The target is a protein from Verrucomicrobiota annotated as a pathogenicity locus, and the sequence used may represent only one of its domains.

Target sequence: MAVLKREKKTDYAALSSSFMRIPQMKVDVARCLLDIGLTQVYQLEGRAPDSLLAEIKARKDNVREDVIAYLRMAVYFAENQPPDVRKLYPTEWM

The site lay mainly in the target's N-terminal region, where loops and short helical stretches combine hydrophobic and charged side chains. Design began from a helical minibinder of 88 residues.

Starting binder: SYTDEEIAEEIDEAIREFGFMHQALDAIRARERAEGRRLSEEEIMRVLRRRLREVLDEEPEVLEDFEFLFEEYPELLRRQVIAHLRAQ

Predicted starting complex, target first:
Amino acid sequence: MAVLKREKKTDYAALSSSFMRIPQMKVDVARCLLDIGLTQVYQLEGRAPDSLLAEIKARKDNVREDVIAYLRMAVYFAENQPPDVRKLYPTEWM
Amino acid sequence: SYTDEEIAEEIDEAIREFGFMHQALDAIRARERAEGRRLSEEEIMRVLRRRLREVLDEEPEVLEDFEFLFEEYPELLRRQVIAHLRAQ
């Protein structure tokens, strides 16, 4: 890789996931969604954010307190196309 | 040493590979729709750079790779980004 170096610590699979198409999404939250078996944004439609968080916590330790905000935003994004851009901030979902 | 074509291919692959690159281009298209005009190439590159800094704020090593492209290969990066943005 001449210009774009591959870093050992970087989660390129999560960065490459479709979840990173969600505005303001963070790579660690995308990783959480992959770890519970989701691969595409549309799979968030009809999912309860609290249920997703429970699945994540069942598989992972040390889940950040604000992950729920990202999950609420992500489900909203999946269910509302085109989205209201004012709602695409995790702080709107705390 | 690397040719311009080799660098352009790495840029193309990054645009196709990363969801955050797709998101950034979609955001530019959304801004063009909202403003009722096409952004200039300079505006596009400024918006892209800002959005990459936002999405990669906790991935500094990945961001550094993109910042290197902006600094050392700005014309190639612009060419490939515009080609992808307008390709539909």

All structures and changes in binding were computational predictions, and none was checked by measurement. Below, target residues are identified as such, and all others belong to the binder.

The first mutant was Y2→F/Q23→E/E58→D. Y2 lay against target A2, Q23 in helix 2 rested on target R21 and P23, and the loop residue E58 had no persistent partner. Predicted affinity increased greatly, and all three replacements were kept. F2 and E23 retained the old contacts, D58 sat near the like-charged target D28, and F20 gained a backbone hydrogen bond with target M20. An acid beside target R21 may have helped, although no replacement was tested separately.

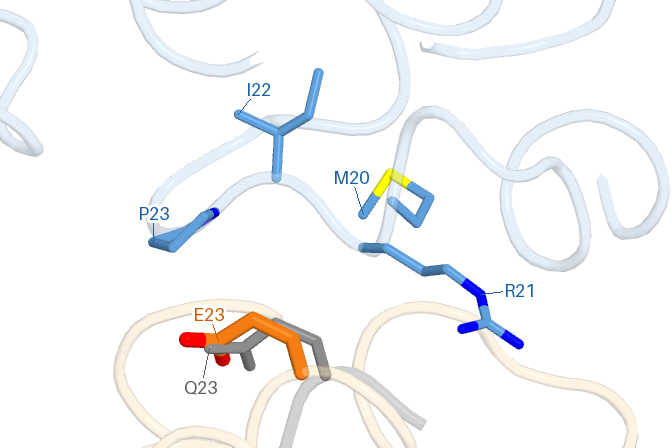
Q23→E beside target M20, R21, I22 and P23, with the old side chain in gray, the new one in orange and target residues in blue. These views use one predicted model apiece and draw its polar contacts as dashes; the discussion ignores those that don't recur across predictions.

E10→M/A14→G/E61→D altered helices 1 and 4. E10 contacted target M1 and V3 and hydrogen-bonded to the latter's backbone, A14 grazed target L4, and E61 lay against target E7 while forming a salt bridge with target K9. The predicted effect was negative. M10 and G14 made no lasting contacts, and D61 only brushed target T10. Methionine cannot reproduce the hydrogen bonding of a carboxylate, and glycine tends to destabilize helices, so either could have contributed.

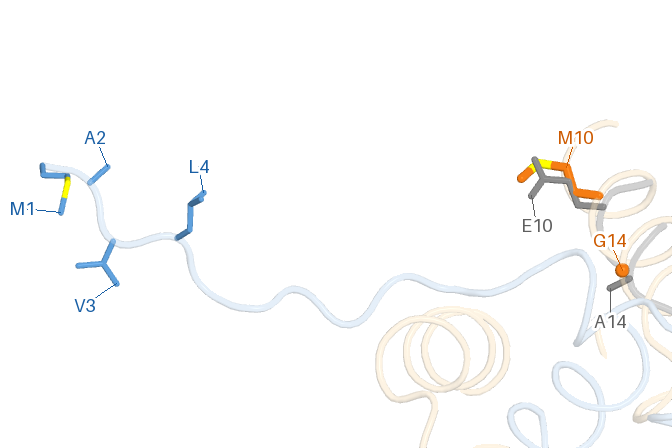
E10→M and A14→G near target M1, A2, V3 and L4.

In E54→D/D57→E/L69→F, the original residues supplied a backbone hydrogen bond to target K26 (E54), a salt bridge to the same lysine (D57) and nonpolar contact with target V3 and L4 (L69). The combination was predicted to weaken binding. E57 preserved the salt bridge, but D54 lost the hydrogen bond and F69 reached only target L4, losses that may account for the result.

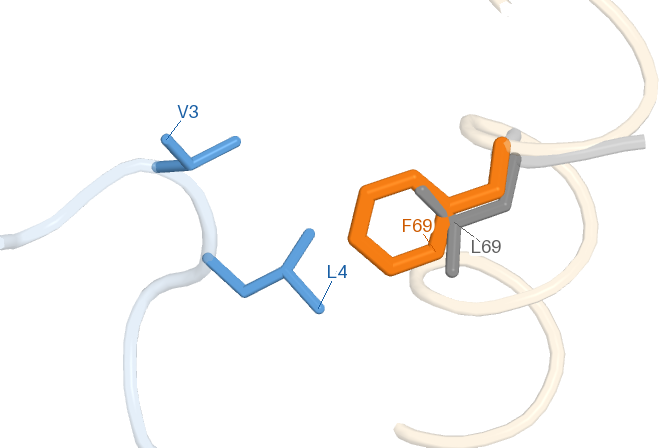
L69→F next to target V3 and L4.

E10→L/F18→W/H22→W replaced the glutamate that held the target's N-terminus, the phenylalanine lying on target Y12 and L15, and the histidine against target R21. It was computed to be strongly unfavorable. No reliable binding arrangement emerged, so crowding by the tryptophans and loss of the E10 hydrogen bond remained only possible explanations.

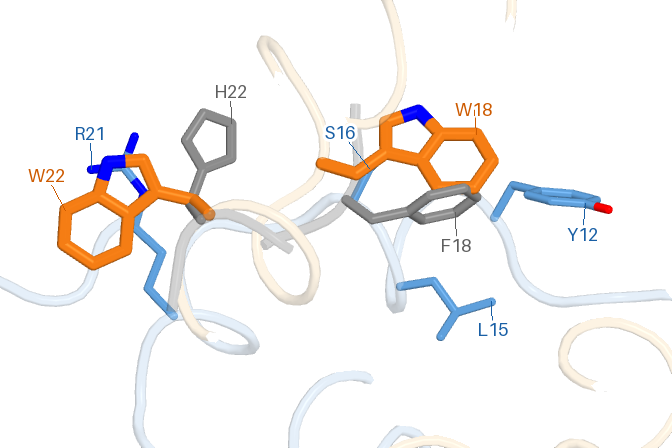
F18→W and H22→W with target Y12, L15, S16 and R21.

F66→Y added a hydroxyl to a helix 4 residue in marginal contact with target L4. Predicted affinity decreased. Y66 was just as marginal, while F18 gained contact with target S16 and D26 formed a salt bridge with target R21. These contacts did not explain the decline.

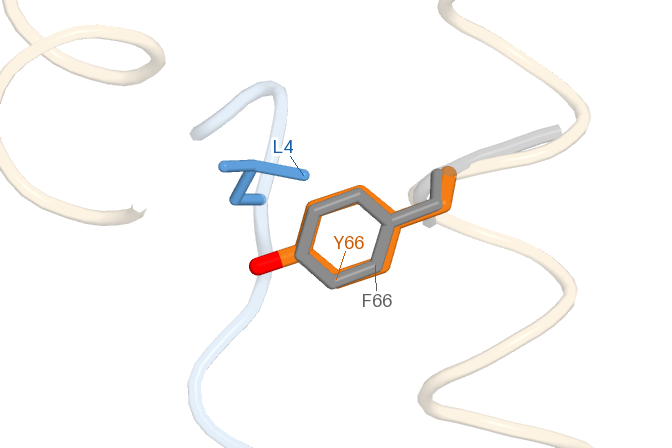
F66→Y near target L4.

The mutant H22→T/R51→A/E54→D shortened three side chains. H22 had rested on target R21, R51 had skimmed target P23, and E54 had bonded through its backbone to target K26. The predicted effect was strongly negative. T22 and D54 maintained those interactions, and A51 lost only a faint one, leaving the size of the effect unexplained.

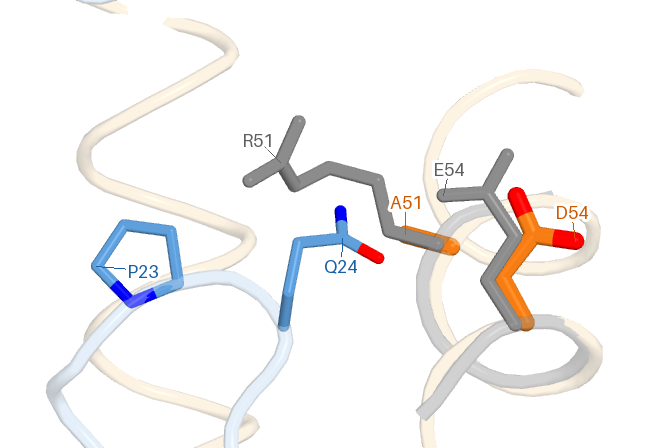
E54→D and R51→A near target P23 and Q24.

L56→R introduced a charge in helix 3, where leucine made slight contact with target L15. It was predicted to impair binding severely, and the complex could not be modelled with confidence. Since the leucine offered the target so little, it may have served mainly in the binder's own hydrophobic packing, which arginine would disturb.

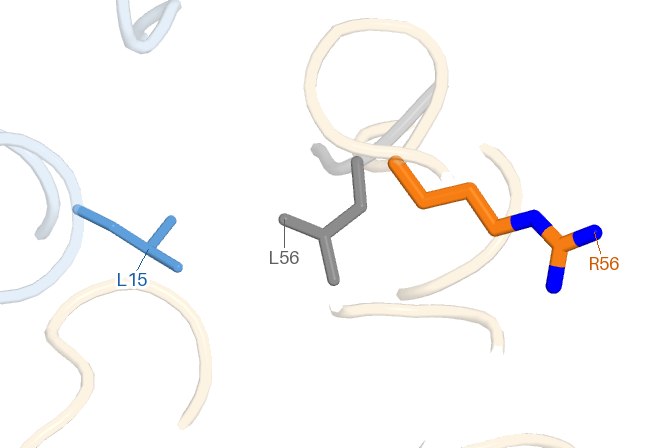
L56→R beside target L15.

E10→D/G19→P/E54→R changed the residues hydrogen-bonded to target V3 (E10) and K26 (E54), along with a helix 2 glycine loosely adjoining target L15, S17, M20 and R21. Predicted affinity was essentially unchanged, and the mutant was not retained. D10 bonded to the backbone of target A2 and V3, and P19 lay against target S16, M20 and R21. R54 kept its backbone bond and added a hydrogen bond to target Q24. Losses elsewhere, including the bonds from E17 to target S16 and from F20 to target M20, may have offset the gains.

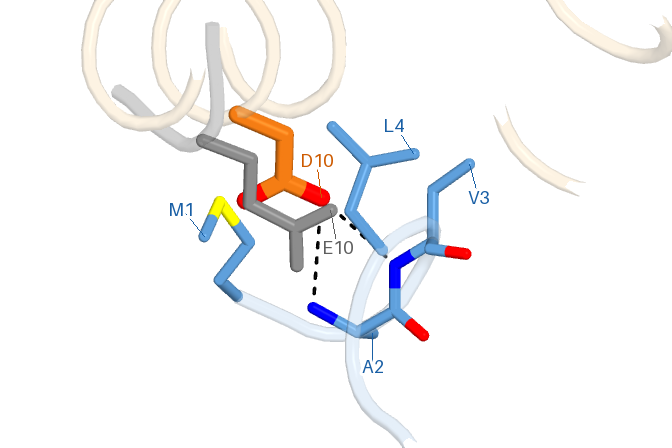
E10→D alongside target M1, A2, V3 and L4.

E17→L removed a helix 1 carboxylate that hydrogen-bonded to target S16. The predicted effect was neutral, and glutamate stayed. Leucine settled against the same serine, suggesting that the hydrogen bond was dispensable or that nonpolar contact compensated for it.

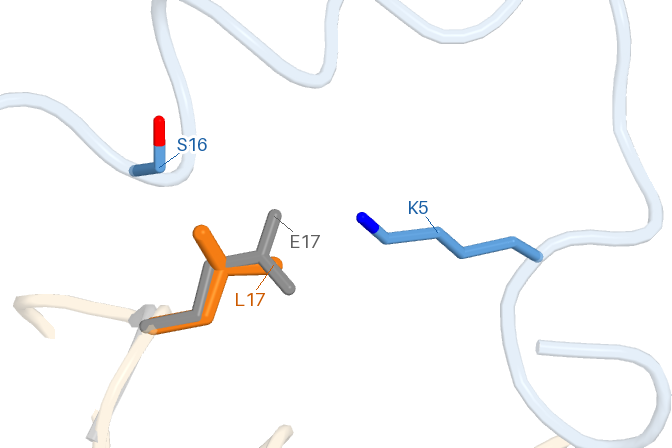
E17→L with target K5 and S16.

E10→D/E17→H/R51→H involved the hydrogen bonds of E10 and E17, to target V3 and S16 respectively, and the light contact of R51 with target P23. Predicted affinity fell sharply, and no dependable complex was obtained. Because D10 had appeared earlier in a neutral mutant, the histidines or the particular combination were the likelier cause.

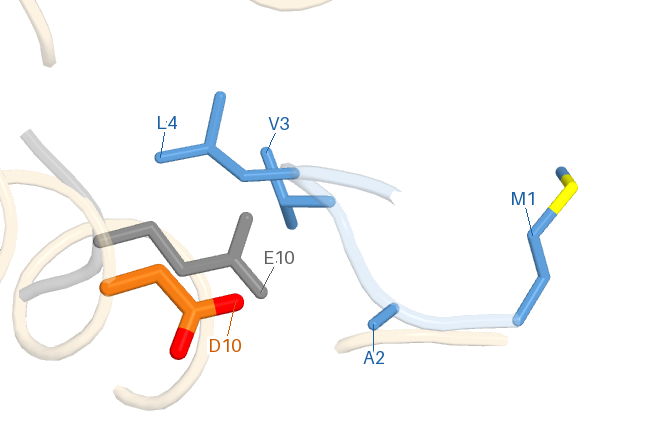
E10→D in the vicinity of target M1, A2, V3 and L4.

E61→D was next examined alone, shortening the acid that lay against target E7 and paired with target K9. It was computed to be favorable and became the best design so far. Aspartate kept the salt bridge and remained close to target E7, so the contacts offered no clear explanation. The result did suggest that the earlier decline with E10→M/A14→G/E61→D arose from the accompanying replacements.

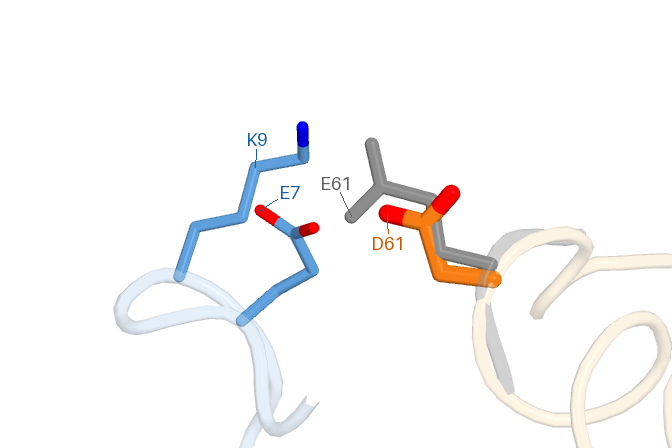
E61→D with target E7 and K9.

D65→F placed an aromatic ring in helix 4, where aspartate had lain against target K5. This was predicted to weaken binding. Phenylalanine contacted target V3 and L4 instead. That nonpolar contact presumably did not make up for removing an acid near the lysine, whose backbone D65 had hydrogen-bonded in the starting design.

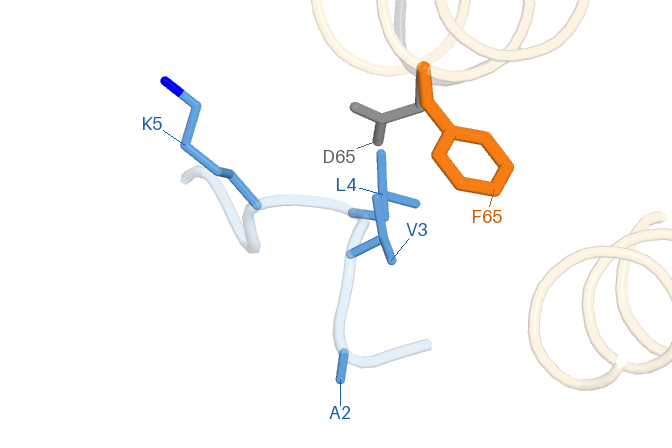
D65→F beside target A2, V3, L4 and K5.

L69→R changed a helix 4 leucine that had no consistent target contact in the best design so far, although it had earlier met target V3 and L4. The predicted effect was strongly negative, with no trustworthy placement of the binder. A long cation may have been poorly suited to these hydrophobic neighbors, or may have disrupted the binder's fold.

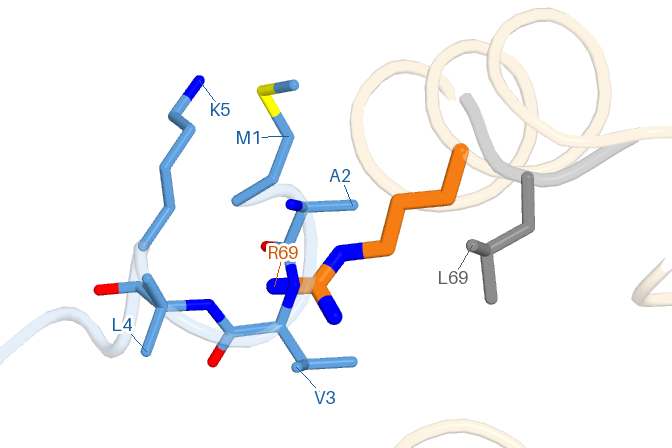
L69→R, overlaid on the earlier design's pose, with target M1, A2, V3, L4 and K5.

D65→L substituted an aliphatic side chain for the aspartate adjoining target K5. Predicted affinity decreased markedly. Leucine contacted only target L4. Like phenylalanine, it gave up the lysine for a hydrophobic neighbor, supporting the inference that this position needed a polar, probably acidic, group.

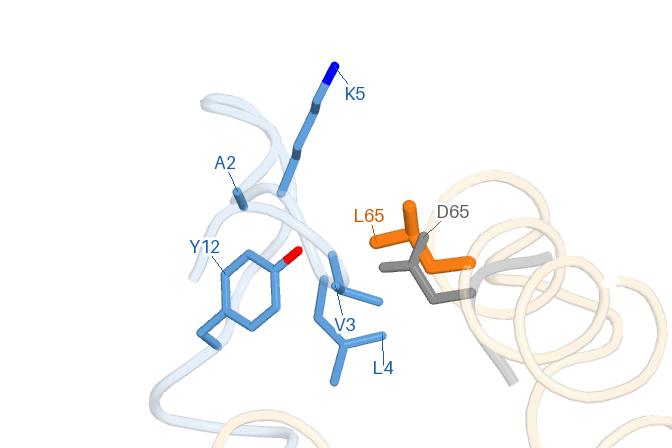
D65→L among target A2, V3, L4, K5 and Y12.

V55→Q altered a helix 3 residue that engaged the target only through a backbone hydrogen bond to its K26. The replacement was predicted to strengthen binding greatly and was carried forward. Glutamine preserved that bond, lay against target M20 and Q24, and hydrogen-bonded to the backbone of target M20 and M25. Its longer side chain and terminal amide probably satisfied main-chain groups in this loop that valine could neither reach nor bond with.

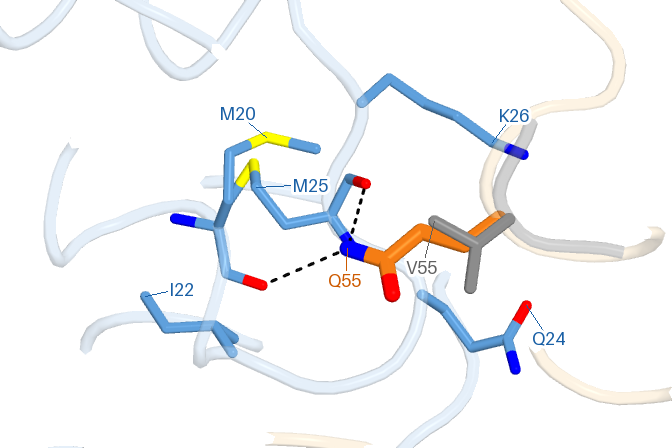
V55→Q with target M20, I22, Q24, M25 and K26.

Before G19→D/V62→S/D65→E, G19 shared a backbone hydrogen bond with target L15, and V62 rested on that leucine. D65 contacted target L4 and K5 and bonded to the lysine's backbone. The mutant was computed to be highly unfavorable, and its binding mode was unresolved. Serine would reduce hydrophobic cover of target L15, and glutamate might misplace the carboxylate, but the individual effects could not be separated.

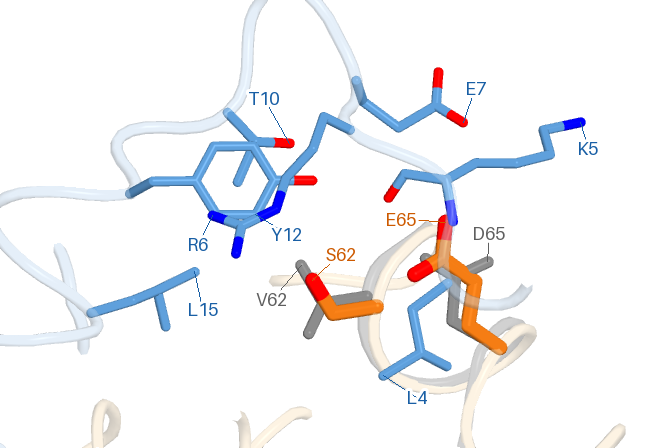
D65→E and V62→S, superimposed on the earlier design's pose, with target L4, K5, E7, T10, Y12 and L15.

F18→M/G19→K/E23→D changed the residues at and near the start of helix 2. F18 lay on target Y12 and L15, G19 bonded to the backbone of target L15, and E23 met target R21 and P23. These replacements were predicted to impair binding substantially, and they yielded no credible model of the complex. Loss of the aromatic ring, or a lysine placed near target R21, may have been responsible.

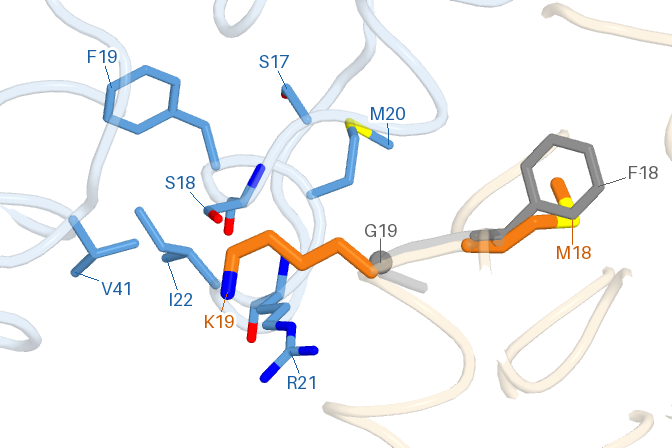
G19→K and F18→M, mapped onto the earlier design's pose, with target S17, S18, F19, M20 and R21.

In A14→V/G19→Y/R38→E, the alanine had lightly contacted target L4, the glycine had made its backbone bond with target L15, and the loop arginine had no regular partner on the target. Predicted affinity increased, and all three replacements were adopted. Y19 lay across target S17, S18 and R21, V14 grazed target L4 and R6, and E38 remained without a partner. F18, F20 and D58 gained contact with target S16, M20 and K26 respectively, while E17 lost its bond to target S16 and H22 left target R21. The surface covered by tyrosine was a plausible source of the gain, though this replacement was not isolated.

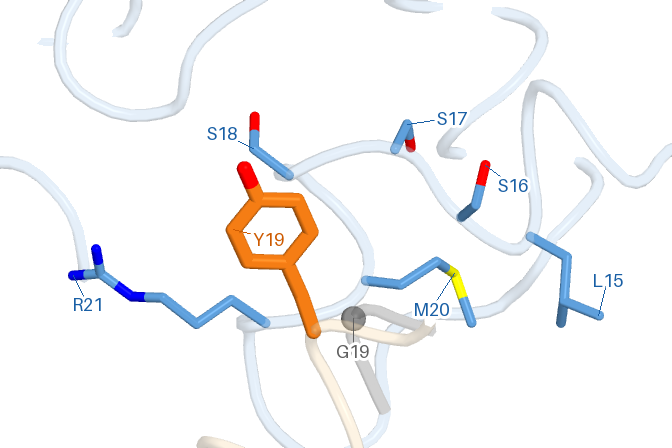
G19→Y with target L15, S16, S17, S18, M20 and R21.

This mutant was the best design overall, combining Y2→F/A14→V/G19→Y/Q23→E/R38→E/V55→Q/E58→D/E61→D. Its interface was modelled with confidence, and its predicted binding was far stronger than that of the starting design.

Final binder: SFTDEEIAEEIDEVIREFYFMHEALDAIRARERAEGRELSEEEIMRVLRRRLREQLDDEPDVLEDFEFLFEEYPELLRRQVIAHLRAQ

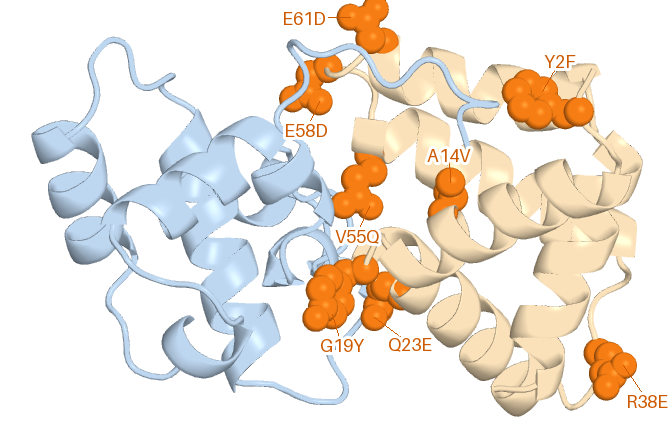
The final complex, with the target in pale blue, the binder in pale orange and side chains that differ from the start shown as orange spheres.

Taken together, the predictions favored a binder that offered hydrogen bonds to the backbone of the target's loops and nonpolar side chains to its hydrophobic residues. The clearest single gain came from glutamine at position 55, reaching the main chain of target M20 and M25. An acid at position 10 and aspartate at 65 held the backbone from target V3 to R6. Around target Y12, L15, M20 and R21, the favored arrangement comprised aromatic residues at 18, 19 and 20, valine at 62 and glutamate at 23, although the evidence here came from contacts and combined replacements. Acids at 57 and 61 paired with target K26 and K9, with aspartate preferred to glutamate at 61, whereas position 17 tolerated leucine as well as glutamate.

The predictions argued against hydrophobic residues at 65, tyrosine at 66, and arginine in place of the leucines at 56 and 69, even though those leucines made little contact with the target. Nonpolar residues at 10, aspartate at 54 and charged residues at 19 appeared only in unfavorable combinations, and so warranted caution without being individually excluded.